# Reshaping a minibinder against a GAF domain-containing protein

The target is a GAF domain-containing protein from Streptosporangiaceae, and the sequence used here may represent just one domain of it.

Target sequence: MASDAPSVLENILTGMADLAGVDGAALMLLDGQDRLRAIGATDDDGVLLESAQESVGDGPAIESAASGGLVAIPDLHAARPVGFPNVAVHAPPVRAVLSVPLIEDRELIGVLDFYARDGRVWDRTEAEAGARLGELMVIVLQVLAEIRTDRAPSGQL

Starting sequence of the 68-residue minibinder: DKLQEIVEMLFKETIDNGYYRRLEKLVKFARKVAKEDPEFYEFVRRFAKRVNNDVAKYLFRKYIEPLR

The site is mostly helical. Target residues I12, G15 and L19 form one part, and a stretch from R132 to R151 forms another, presenting hydrophobic L136, I139, V140, V143 and I147 among charged neighbours. A target loop adds D105. The binder meets this surface with its first two helices and the loop between them.

Nothing here is measured in a lab: the structures and the effects on binding are all computed predictions. Each round makes replacements in the baseline, the best binder so far, and only an improved variant is carried forward.

## Round 1: L10->R/L26->Q/F29->I

In the binder's first helix, L10 rests on target V140 and V143. In its second, L26 meets target I139, and F29 covers target R132, E135, L136 and I139. Following these replacements, the complex shows severely impaired predicted binding. No reliable pose emerges. Putting charged and polar groups against hydrophobic surface is a plausible cause, though the individual effects cannot be separated.

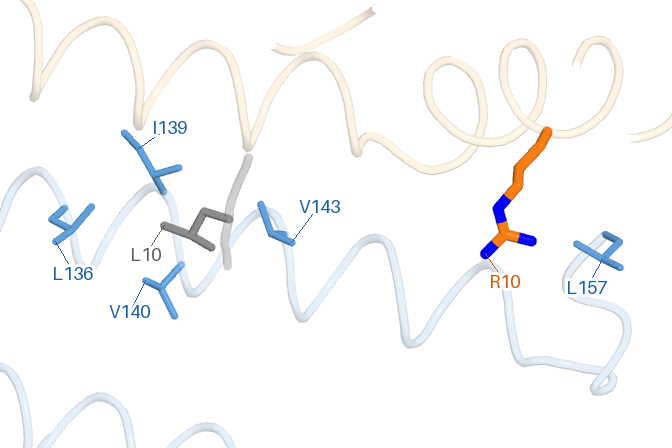
L10->R overlaid on the baseline pose, with the old side chain gray, the new one orange, and target residues including V140 and V143 blue. The close-ups each come from a single predicted structure, whose polar contacts are dashed; a bond that most other predictions lack is treated as absent in the text.

## Round 2: L10->F/E13->D/L26->I

Binder L10 and L26 lie on the target's I139, V140 and V143 patch, while E13, in the first helix, grazes target V143 and I147. With these replacements, predicted binding comes out far weaker than for the baseline. The binder cannot be placed with confidence. Each side chain keeps its chemical class, which suggests that shape or length matters somewhere in this set.

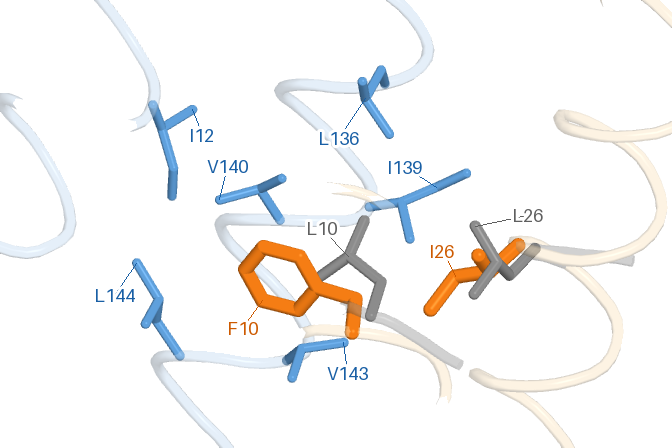
L10->F/L26->I near target I12, L136, I139, V140, V143 and L144.

## Round 3: E13->D

Binder E13, with its glancing approach to target V143 and I147, is now shortened alone. When introduced into this binder, E13->D greatly impairs modelled binding and leaves no dependable pose. This replacement could therefore account for round 2 by itself. Such light contacts do not explain the loss, although aspartate's shorter reach and lower helix propensity may contribute.

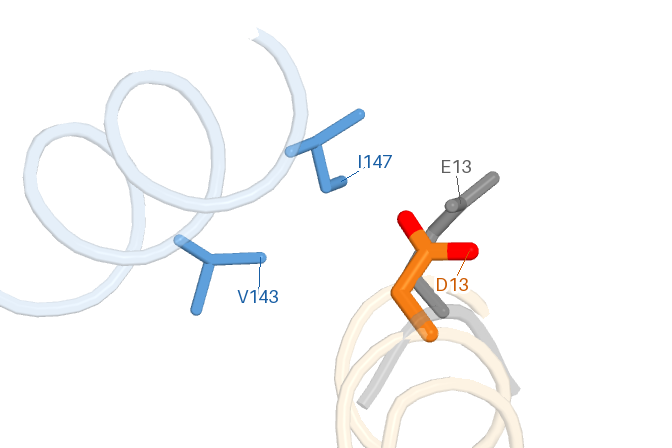
E13->D beside target V143 and I147.

## Round 4: Y19->R

Y19, in the binder's loop, lies against target E146, I147 and D150 and hydrogen-bonds to D150. After Y19->R, the binder is predicted to bind more loosely. The arginine forms salt bridges with target E146 and D150 and still contacts I147. Elsewhere, binder E13 gains packing with target I147 and binder R22 a hydrogen bond to target Q142, but binder M9 and F29 lose target I12 and I139, respectively. Charge pairing apparently cannot make up for the fit of the ring.

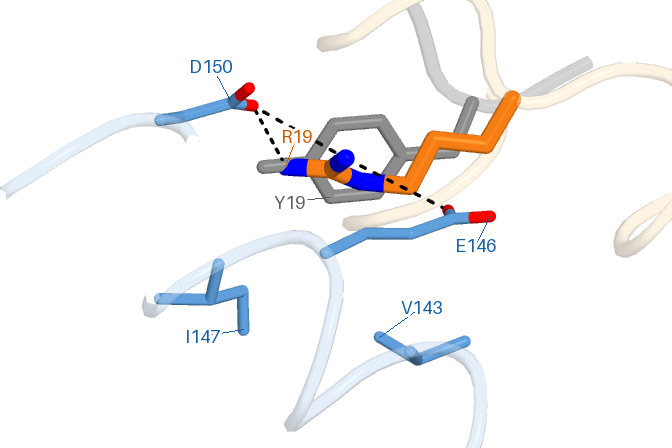
Y19->R with target V143, E146, I147 and D150.

## Round 5: Y19->I

The same binder tyrosine, spanning target E146, I147 and D150, becomes a branched aliphatic residue. The change badly hurts predicted binding. I19 retains only the packing against target E146, the pose shifts, and binder M9 comes off target I12. Hydrophobicity alone seems insufficient here without tyrosine's reach and hydroxyl.

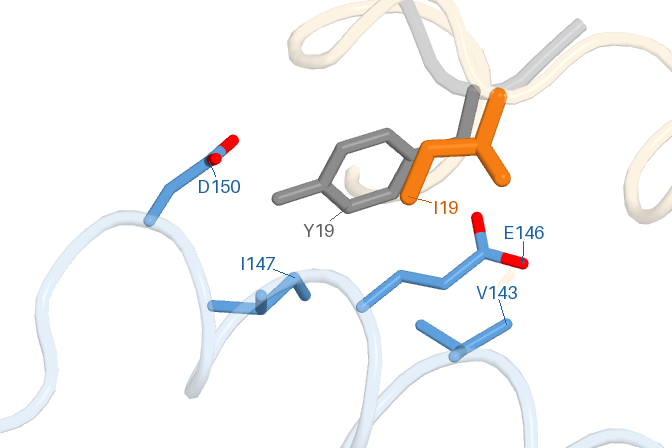
Y19->I with target V143, E146, I147 and D150.

## Round 6: Y19->N/F29->D/E36->Y

Binder Y19 bonds to target D150, binder F29 covers the surface around target L136, and E36, in the binder's second helix, pairs with target R132. All told, the variant is predicted to bind much more weakly. Its placement is uncertain, but removing both rings and a salt bridge could well undermine both ends of this stretch.

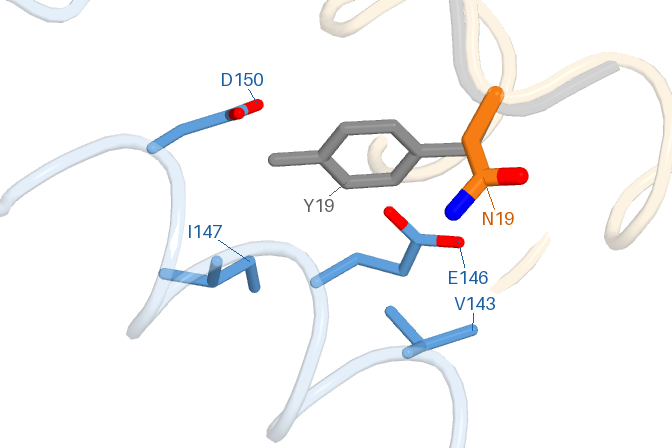
Y19->N overlaid on the baseline pose, near target E146, I147 and D150.

## Round 7: Y19->N/K25->L/F29->Y

The binder's Y19 and F29, seated around target I147 and L136 respectively, change along with K25, a second-helix lysine paired with target D105. Following these replacements, the modelled complex shows sharply impaired binding. N19 hydrogen-bonds to target E146 without the former packing, L25 only brushes target I139 and Q142, and Y29 sits on target R132, E135 and L136. Binder R21 takes over the bridge to target D105, and binder R22 bonds to target Q142. Lost loop packing is a reasonable suspect, given rounds 4 and 5, but is not isolated here.

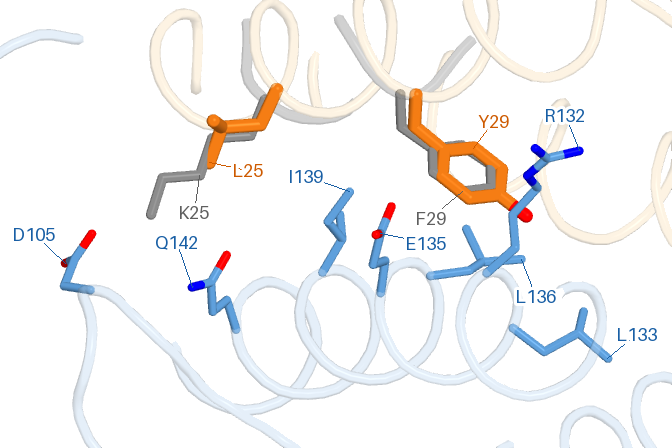
K25->L/F29->Y among target D105, R132, E135, L136, I139 and Q142.

## Round 8: E36->L

Binder E36, the salt-bridge partner of target R132, becomes leucine. With E36->L, computed binding comes out far weaker than for the baseline. The leucine finds no lasting contact with the target, which suggests that the charge pair anchors this end of the second helix.

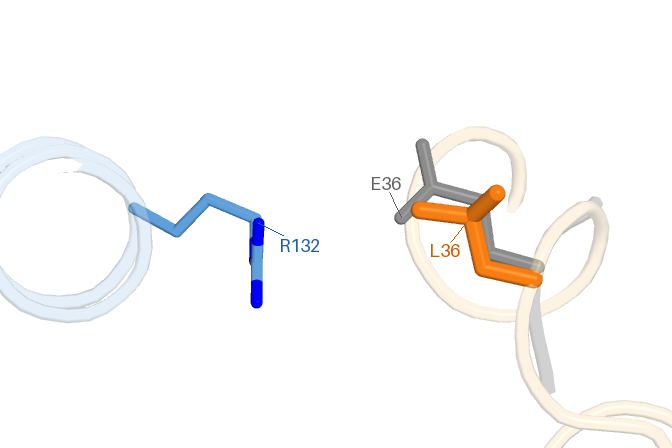
E36->L beside target R132.

## Round 9: R22->F/L26->R/K32->R

Along the binder's second helix, R22 touches target Q142 and pairs with target E146, L26 meets target I139, and K32 pairs with target E135. Introduced together, the replacements strongly impair predicted binding. There is no trustworthy pose to inspect. A charge against I139 looks costly, though either other replacement may contribute.

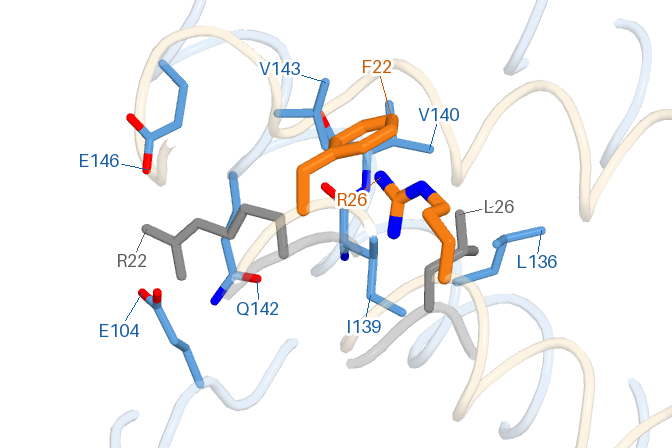
R22->F/L26->R overlaid on the baseline pose, near target E104, I139, Q142 and E146.

## Round 10: T14->M/K25->N/F29->V

T14, in the binder's first helix, skims target V143. Binder K25 pairs with target D105, and binder F29 spreads from target R132 to I139. After these replacements, the binder is expected to bind much more loosely. Its position is unresolved. The shorter side chains at 25 and 29 probably give up charge pairing and packing, but neither is tested alone.

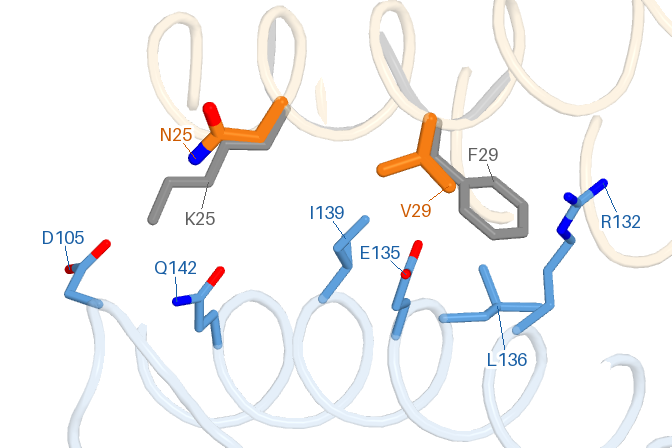
K25->N/F29->V overlaid on the baseline pose, near target D105, R132, L136 and I139.

## Round 11: R21->D

Binder R21 sits in the second helix and has no persistent target contact. Reversing its charge is about neutral for predicted binding. D21 makes no stable contact either, consistent with a position outside the working interface. The starting design remains the baseline.

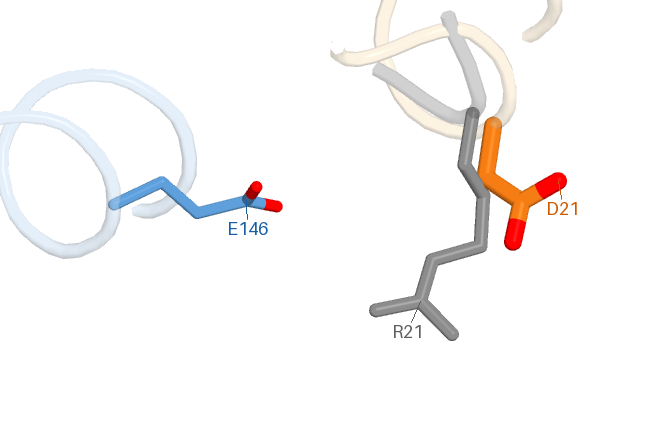
R21->D with target E146.

## Round 12: M9->Q/Y19->M/E36->Q

M9, in the binder's first helix, leans on target I12, while binder Y19 and E36 engage target D150 and R132. All told, this variant binds far more weakly in the prediction, with no convincing pose. The result fits the earlier sensitivity at 19 and 36 and leaves the role of M9 open.

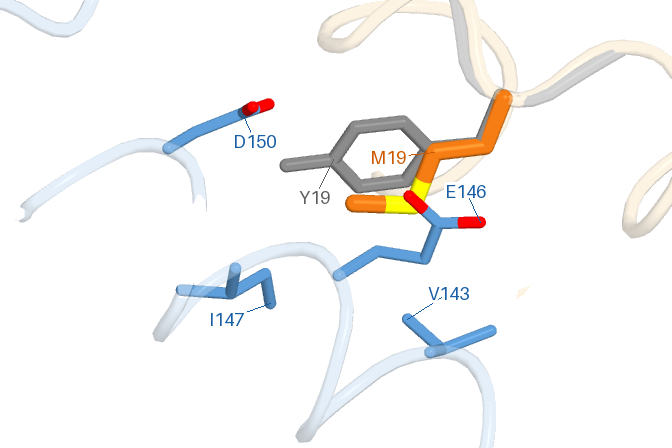
Y19->M overlaid on the baseline pose, near target E146, I147 and D150.

## Round 13: L26->I

Binder L26, resting against target I139, is exchanged for its isomer. Following L26->I, the complex shows impaired predicted binding. I26 still meets I139, so the contacts offer no explanation. Branching nearer the backbone may suit the helix or the local fit less well.

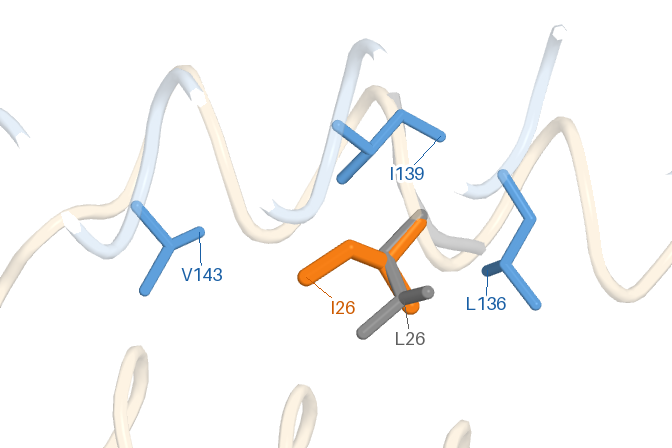
L26->I beside target L136, I139 and V143.

## Round 14: F29->Y

Binder F29, lying across target R132, E135, L136 and I139, receives a hydroxyl. With F29->Y, predicted binding comes out stronger than for the baseline. The ring keeps those contacts and adds a hydrogen bond to the backbone of R132, the likely source of the gain. The loss in round 7 thus probably stems from the accompanying replacements. Y29 joins the baseline.

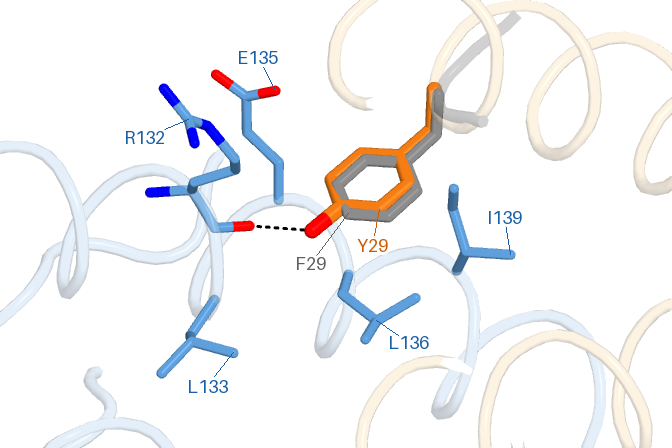
F29->Y among target R132, L133, E135, L136 and I139.

## Round 15: E13->L/Y29->N/E36->Y

Binder E13 lightly touches target V143 and I147, while binder Y29 and E36 both engage target R132, by backbone hydrogen bond and salt bridge respectively. When introduced into this binder, the replacements severely impair modelled binding. No pose is well supported. Losing the ring and the charge pair around R132 could suffice, so L13 cannot be judged separately.

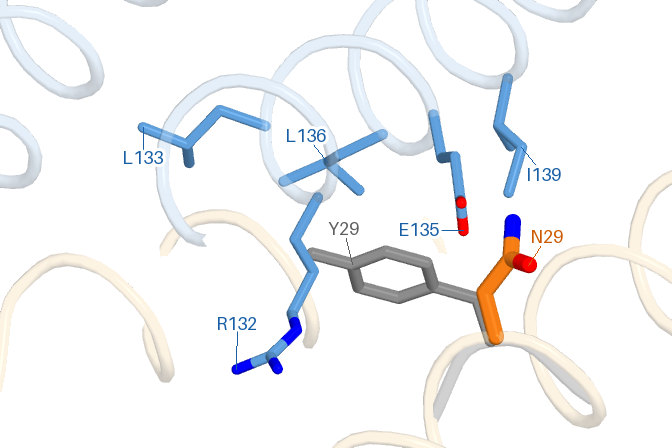
Y29->N overlaid on the baseline pose, near target R132, E135, L136 and I139.

## Round 16: K12->R/R22->P/N53->D

Binder R22 contacts target Q142 and pairs with target E146. Neither K12, in the binder's first helix, nor N53, in a later loop, has a regular target partner. After these replacements, the binder is predicted to bind tighter, and all are carried forward.

R12 and D53 stay out of steady contact, and P22 merely grazes target I139, V143 and E146. Binder E13, however, gains packing with target V143 and a salt bridge to target R151. Binder K25 reaches target Q142, while binder I6 loses target L136. Proline is often tolerated near the start of a helix and may adjust how this one sits, but the credit belongs to the set.

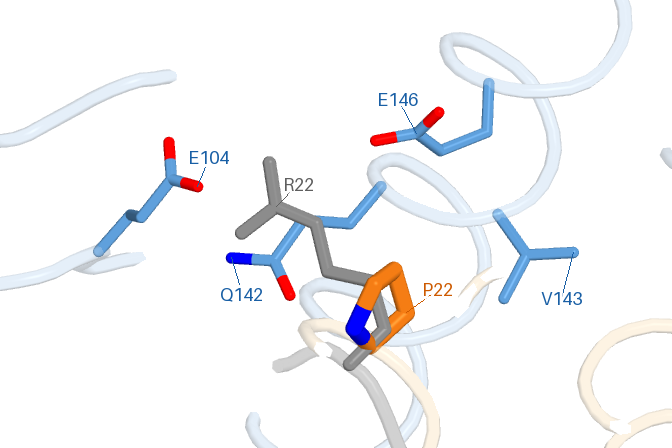
R22->P near target E104, Q142, V143 and E146.

## Round 17: N17->G/L59->Y/E65->D

N17, late in the binder's first helix, just reaches target R151. L59 and E65, in its fourth helix, make no sustained target contact. The combined change helps predicted binding and is kept. None of the new residues holds onto the target, and binder K2, E13 and K25 lose packing with target G15, V143 and Q142, respectively. The contacts do not account for the gain. Glycine might ease the turn out of the helix, but it is not tested alone.

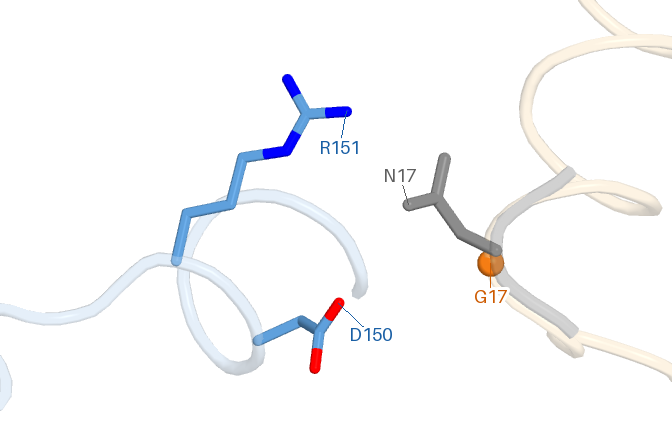
N17->G beside target D150 and R151.

## The final design and what the target wants

The best design carries K12->R/N17->G/R22->P/F29->Y/N53->D/L59->Y/E65->D. It is predicted to bind far better than the start, with a confidently modelled interface.

Final sequence: DKLQEIVEMLFRETIDGGYYRPLEKLVKYARKVAKEDPEFYEFVRRFAKRVNDDVAKYYFRKYIDPLR

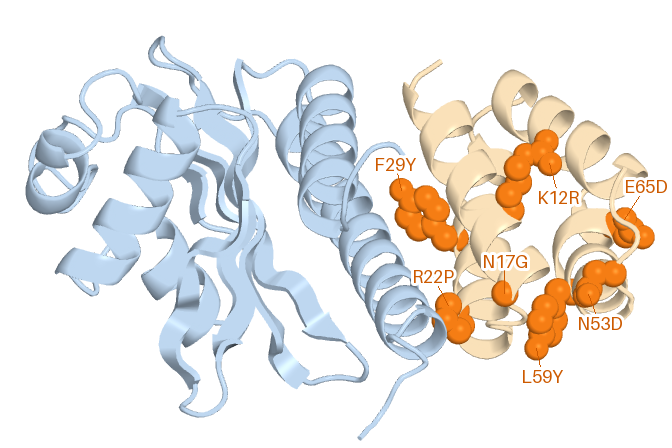
The final complex, with the target pale blue, the binder pale orange, and side chains that differ from the start as orange spheres.

The predictions favor a hydrophobic centre, with binder L10 on target V140 and V143 and binder L26 on target I139, where leucine outperforms isoleucine. Tyrosines flank it: binder Y19 packs against target E146 and I147 and bonds to D150, while binder Y29 covers target L136 and I139 and bonds to the R132 backbone. Binder K2, L3, I6 and M9 cover the target's I12 to L19 segment, and binder T14 meets target V143, though these positions, like L10, are never varied alone.

Around that centre, the predictions favor complementary charges. The clearest cases are binder E36, paired with target R132, and binder E13, which ends up on target I147 and R151. Binder K25 and K32 pair with target D105 and E135, on less direct evidence, whereas the bridge from binder R22 is dispensable in at least one combination.

The predictions argue against shortening E13, making position 36 hydrophobic, or giving up the ring at 19. Combined replacements also caution against polar residues at 10 and 26 and nonaromatic ones at 29.